The target is a phage head-tail joining protein from Eubacteriales.

Target sequence: MRYDVPISFVKETDKHYDPVAGEWICGEPIRTKKYANVTHMGAERQQAVFGDVKANRLVVRLQRAYKGAYDFIEIDGKTYHADTERLPSDMQSLVVMQNG

Starting minibinder sequence: SKARLFRIFIKFLDQTQRPYPNALTKKQKRRIKRRMRKAKTKEELVAVALRETDSLIEKYKGRPNYAILVRELEDFREAFLAVAKQ

The predicted pose of the binder on its target:
Amino acid sequence: MRYDVPISFVKETDKHYDPVAGEWICGEPIRTKKYANVTHMGAERQQAVFGDVKANRLVVRLQRAYKGAYDFIEIDGKTYHADTERLPSDMQSLVVMQNG
Amino acid sequence: SKARLFRIFIKFLDQTQRPYPNALTKKQKRRIKRRMRKAKTKEELVAVALRETDSLIEKYKGRPNYAILVRELEDFREAFLAVAKQ
């Protein structure tokens, strides 16, 4: 198993909405870079766990569990969110879904 | 004014982030917009907006996959009230 894909755990800071401008105002996000093994989740496993199959469900594996706070994960310029309701995780192996 | 507050709320609603699973569906957004359009006064519009926002917060509060959406709804609620008082 190779841990050769750079990923970032991203924590948003000081976020609030500006209703006049119609945009979010954020401080500098905290990014923690890790190297992971990243694979597509197999269709049979997706069907068993989630009851559907999506093209952009990935399995992210780390050599050591990530224990830091984060809001989302960036992989190759794309944003992913972990599903922690169906697959509670020790943060060493995560199932993630790309934004839409 | 009522029209201004309506536009502010609709812009926020259309901007709700779409990371799975912490985004509002098109059906939810359409239903909320319909209810907002029925308001006849500024005061009624604000009451509808807060009711709908609070209902969504309660629906998703405590669900880990929706933590970002809940935070966004809470932040927006505070900002919307501040503008409505002007």
């Amino acid at each position: 198993m190779r841990y050769d894909v750079p990923i970032s755990f991203v924590k948003e800071t000081d976020k609030h909405y500006d209703p006049v401008a119609g945009e979010w105002i954020c401080g500098e996000p905290i990014r923690t870079k890790k190297y992971a093994n990243v694979t597509h989740m197999g269709a049979e496993r997706q069907q068993a766990v989630f009851g559907d199959v999506k093209a952009n469900r990935l399995v992210v594996r780390l050599q050591r569990a990530y224990k830091g706070a984060y809001d989302f994960i960036e992989i190759d310029g794309k944003t992913y969110h972990a599903d922690t309701e169906r697959l509670p995780s020790d943060m060493q192996s995560l199932v993630v879904m790309q934004n839409g | 004014s009522k029209a201004r507050l309506f536009r502010i709320f609709i812009k926020f609603l259309d901007q709700t982030q779409r990371p799975y699973p912490n985004a509002l569906t098109k059906k939810q957004k359409r239903r909320i917009k319909r209810r907002m359009r029925k308001a006849k006064t500024k005061e009624e519009l604000v009451a509808v907006a807060l009711r709908e926002t609070d209902s969504l917060i309660e629906k998703y509060k405590g669900r880990p996959n929706y933590a970002i959406l809940v935070r966004e709804l809470e932040d927006f609620r505070e900002a919307f009230l501040a503008v409505a008082k002007q």

All structures and changes in binding described here are computed, not measured.

Problem: Might the P19R+A49I+N65F variant be expected to bind the target more poorly than the starting design?

Solution: Yes, poorer binding is expected. Binder P19 rests against target H81, whereas R19 brings its positive charge near target K15. In a binder loop, F65 trades hydrogen bonds with target D83, T84 and E85 for packing against H81, D83 and M97. Binder position 49 makes no lasting contact either way. The binder also shifts, and no single replacement can take the blame. The starting design remains the current lead.

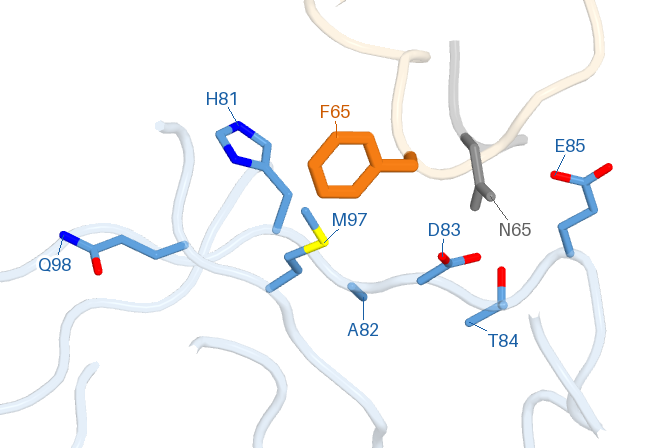
N65F near target H81, D83, E85 and M97, with the old side chain in gray, the new one in orange and target residues in blue. The close-ups each come from a single predicted structure, whose polar contacts are dashed; the description keeps to bonds found in a majority of the models.

Problem: Could P19S+E72Y+A79S cost the binder some of its grip on the target?

Solution: Yes, the predicted grip loosens sharply. In the current lead, binder P19 touches target H81, while in the fourth helix E72 pairs with target K15 and lies against W24, and A79 meets target P19. This candidate cannot be placed reliably on the target, so its new contacts are unknown.

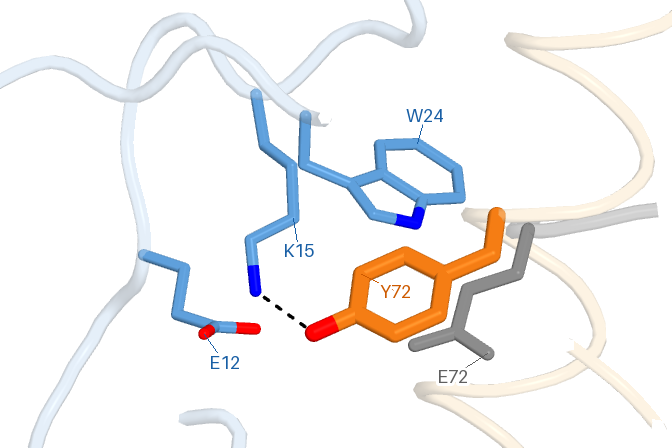
E72Y with target E12, K15 and W24.

Problem: Is binding to the target preserved in the R18W+R63M+A79L variant?

Solution: No, it is predicted to be greatly reduced. Binder R18 only grazes target N99 and G100, R63 forms a salt bridge with target E85, and A79 sits against target P19. Losing the bridge or crowding the proline might hurt, but no dependable arrangement emerges to show which.

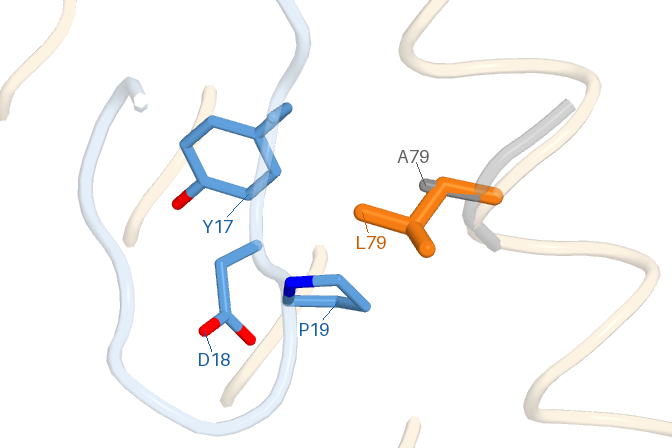
A79L, overlaid on the earlier design's pose, beside target Y17, D18 and P19.

Problem: Might N65W be expected to weaken binding?

Solution: Yes, weaker binding is expected. Binder N65 hydrogen-bonds to target D83 and the backbone of T84. Tryptophan is much bulkier and probably cannot reproduce those bonds, though where this candidate sits is uncertain.

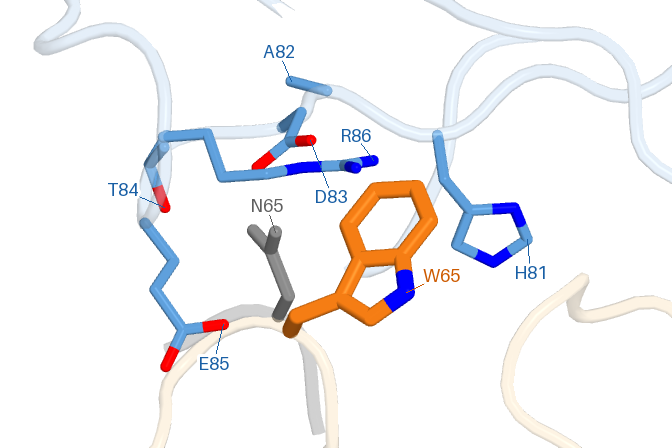
N65W with target H81, D83, T84 and E85.

Problem: Could K11R+N65F+I68V loosen the binder's hold?

Solution: No, the modelled hold tightens, and this candidate becomes the current lead. Binder F65 gives up the asparagine's hydrogen bonds to lie against target H81, D83, M97 and Q98, a surface that plausibly suits a flat ring. Binder R11 keeps the contacts with target A21 and G22, and V68 those with target D71 and H81. As the binder shifts, its R71 gains a salt bridge to target E12, while its Y20 leaves target R86 and M97. This comparison cannot divide the credit.

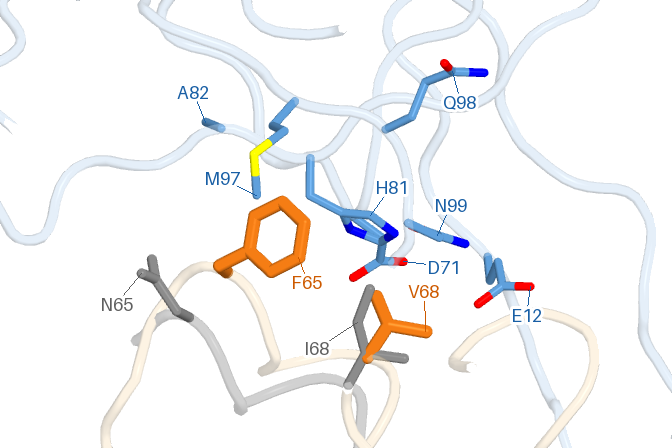
N65F+I68V with target D71, H81, M97 and Q98.

Problem: Does binding hold up in the Q15N+F65E+E72D variant?

Solution: No, predicted binding falls steeply, and the new contacts cannot be assigned. Binder Q15 hydrogen-bonds to target Y17 and the backbone of G22, which a shorter asparagine may not reach. F65E puts a negative charge where the ring meets target D83, and E72D shortens the partner of target K15. Their effects cannot be separated here.

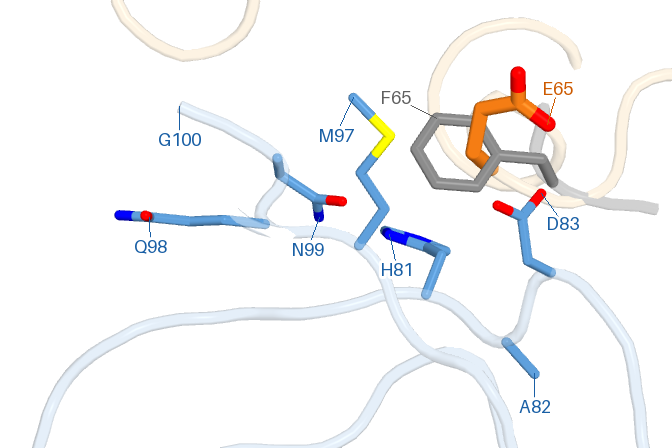
F65E with target H81, D83, M97 and Q98.

Problem: Should we expect I8Y+R11W+F65M to bind more poorly?

Solution: Yes, far poorer binding is expected. In the binder's first helix, I8 touches target P19, and R11 contacts target A21 and G22. Large aromatics may fit badly against this turn, and methionine may be a poor substitute for the binder's F65 ring. Without a trustworthy placement, both ideas remain guesses.

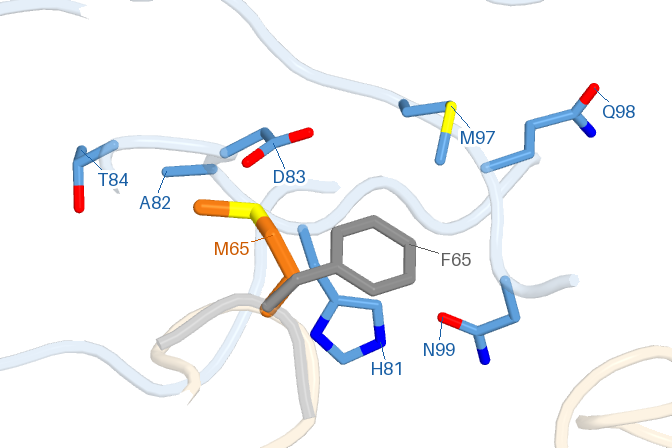
F65M, overlaid on the earlier design's pose, near target H81, D83 and M97.

Problem: Could R11N cost the binder some grip?

Solution: Yes, the computed grip is much looser. Binder R11 hydrogen-bonds to the backbone of target A21 and lies along G22. N11 loses those contacts and bonds to target Y17 instead. A long, positively charged side chain seems better suited to reaching the backbone of this turn.

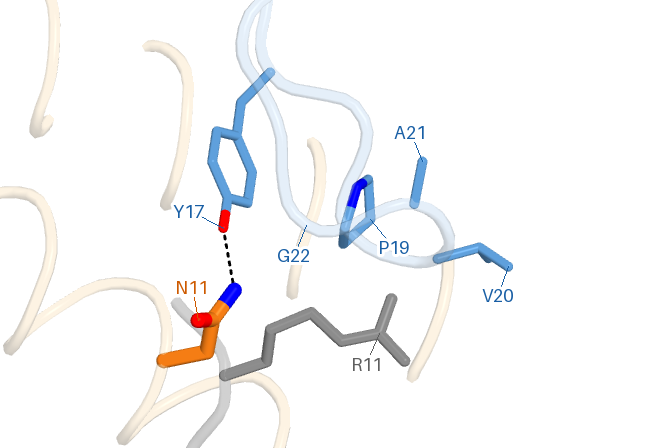
R11N with target Y17, A21 and G22.

Problem: Is binding preserved with E72K?

Solution: No, a large loss is predicted. Binder E72 makes a salt bridge with target K15 and rests against W24. Reversing the charge probably turns attraction to K15 into repulsion, although the modelled complex is too uncertain to show it.

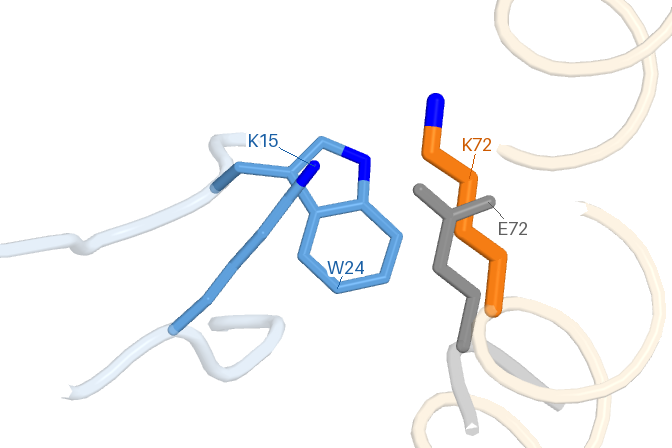
E72K with target K15 and W24.

Problem: Might the E72D variant be expected to bind less well?

Solution: No, it is predicted to bind better, and D72 joins the current lead. Aspartate keeps the salt bridge with target K15 and the contact with W24, and still sits near the like-charged E12. Nearby, binder D75 gains contact with target H16 and a hydrogen bond to the backbone of Y17. The shorter acid may let the helix settle closer. The loss with Q15N+F65E+E72D therefore probably involves its other replacements.

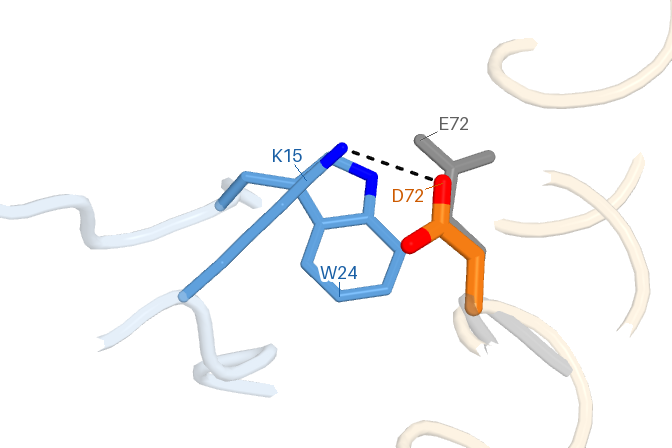
E72D with target K15 and W24.

Problem: Could N22Q+D75S+A79K weaken the binder's grip?

Solution: Yes, the predicted grip weakens greatly. Binder N22 touches target G100, D75 meets target H16, Y17 and W24, and A79 rests on target P19. The candidate has no convincing position on the target, so contacts cannot identify the cause.

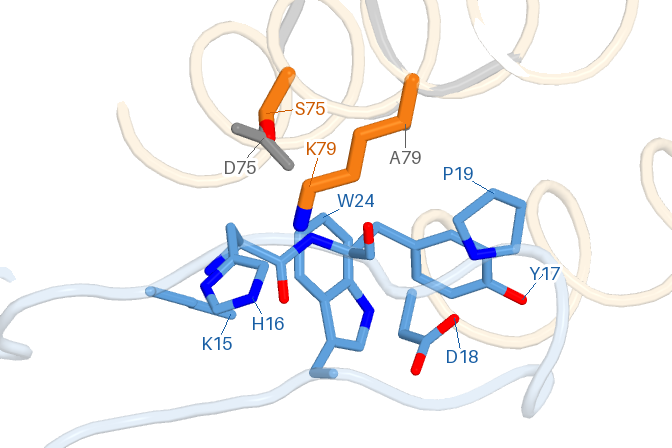
D75S+A79K, overlaid on the earlier design's pose, near target H16, Y17, P19 and W24.

Problem: Is binding maintained when the binder carries P19R alone?

Solution: No, predicted binding is reduced. Binder P19 now just brushes target N99. R19 gains a salt bridge with target E12 but comes close to the positive K15, while binder F12 and Q15 lose packing against target W24 and Y17, respectively. Those costs appear to outweigh the new bridge.

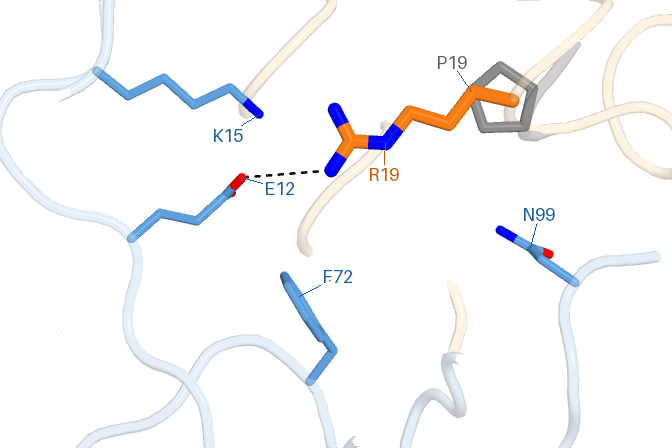
Binder P19R with target E12, K15, F72 and N99.

Problem: Might F65N be expected to give poorer binding?

Solution: Yes, much poorer binding is expected. Restoring the binder's original asparagine recovers hydrogen bonds to target D83 and the backbone of T84, but gives up packing against H81, M97 and N99. This isolates the value of phenylalanine in the current lead, where covering that patch seems worth more than the polar bonds.

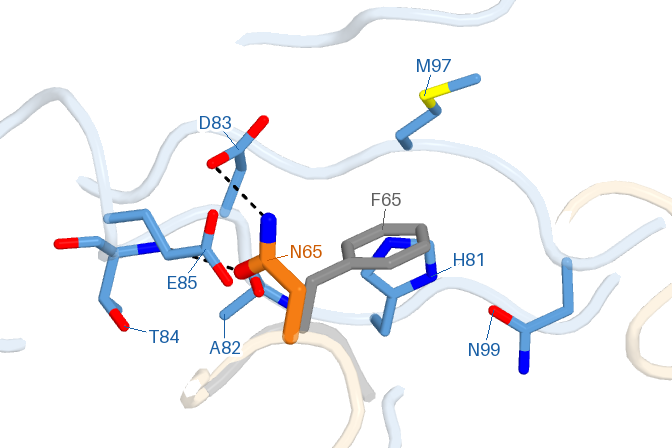
F65N with target H81, D83, T84, M97 and N99.

Problem: Could A79K cost the binder some of its hold?

Solution: Yes, the modelled hold loosens dramatically. Lysine touches target P19 just as alanine does, but binder D75 loses contact with target W24. A long, charged side chain may keep the helix from seating closely. This replacement could by itself account for the result with N22Q+D75S+A79K.

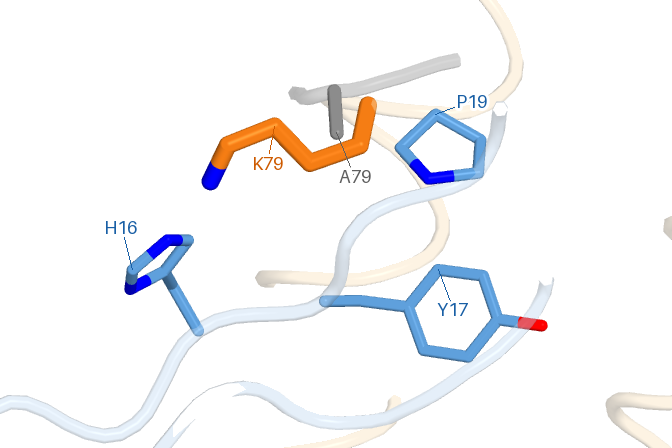
A79K with target H16, Y17 and P19.

Problem: Is binding preserved in the P19R+Y20W+D75S variant?

Solution: It is predicted to be preserved and improved, making this the current lead. Binder W20 keeps the tyrosine's contact with target N99 and extends to H81. Where proline only skims target N99, binder R19 hydrogen-bonds to it through its own backbone, and binder P21 now meets target G100. Binder S75 retains target W24 but lets go of H16 and Y17. Since P19R alone is unfavorable, its companions probably offset or alter its effect, though neither is tested separately.

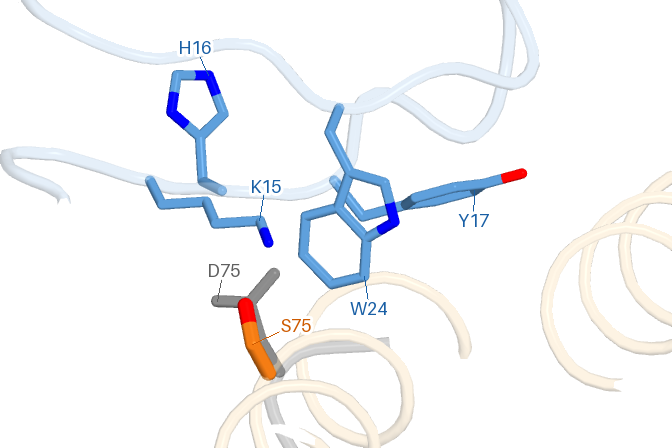
D75S with target K15, H16, Y17 and W24.

Problem: Would Q15D+R63H+F76Y be expected to bind more weakly?

Solution: Yes, the prediction is for weaker binding. Binder D15 exchanges the glutamine's hydrogen bonds with target Y17 and G22 for bonding to W24. Binder H63 loses the salt bridge to target E85 and scarcely reaches D83. Binder Y76 lies against target Y17 as phenylalanine does, so the other replacements are likelier causes, though unproven.

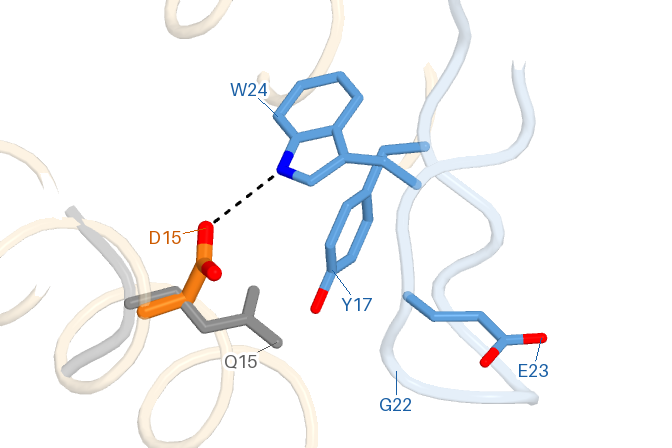
Q15D with target Y17, G22, E23 and W24.

Problem: Could V68H loosen the binder's grip?

Solution: Yes, the computed grip loosens. Binder V68 nestles against target D71 and H81. Histidine hydrogen-bonds to target E12 and K15 and touches F72 and H81, but binder R71 loses its salt bridge with target E12. The larger, polar side chain may displace a more useful interaction than any it adds.

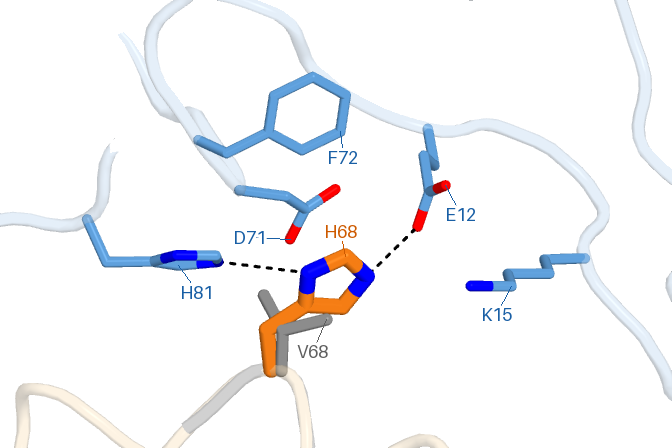
V68H with target E12, K15, D71, F72 and H81.

The best design overall is the one reached with P19R+Y20W+D75S. It carries K11R+P19R+Y20W+N65F+I68V+E72D+D75S relative to the start and is predicted to bind far better, with a confidently modelled interface.

Final sequence: SKARLFRIFIRFLDQTQRRWPNALTKKQKRRIKRRMRKAKTKEELVAVALRETDSLIEKYKGRPFYAVLVRDLESFREAFLAVAKQ

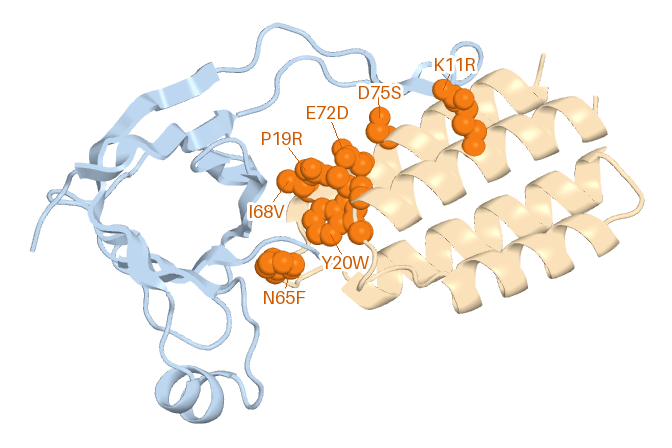
The whole final complex, with the target in pale blue, the binder in pale orange and side chains that differ from the start as orange spheres.

The predictions favor a binder that holds both the target's strands and turn from K15 to W24 and its patch around H81 and M97. At the turn, they favor a long, positive side chain at binder position 11, with Q15 nearby bonding to target Y17 and G22. Binder I8, A79 and V83 give target P19 nonpolar company, and binder F12 and F76 meet target Y17. Binder position 72 does best with a short acid facing target K15.

At the other patch, the predictions favor phenylalanine at binder position 65 and a compact nonpolar residue at 68. Binder W20 adds cover over target H81, and binder R63 and R71 pair with the target's acids, though their individual worth is untested.

The replacements the predictions most clearly advise against are lysine at binder position 72 or 79, asparagine at 11, histidine at 68, and tryptophan or a return to asparagine at 65. On this target, they repeatedly disfavor new hydrogen bonds or salt bridges that come at the expense of established packing and charge pairs.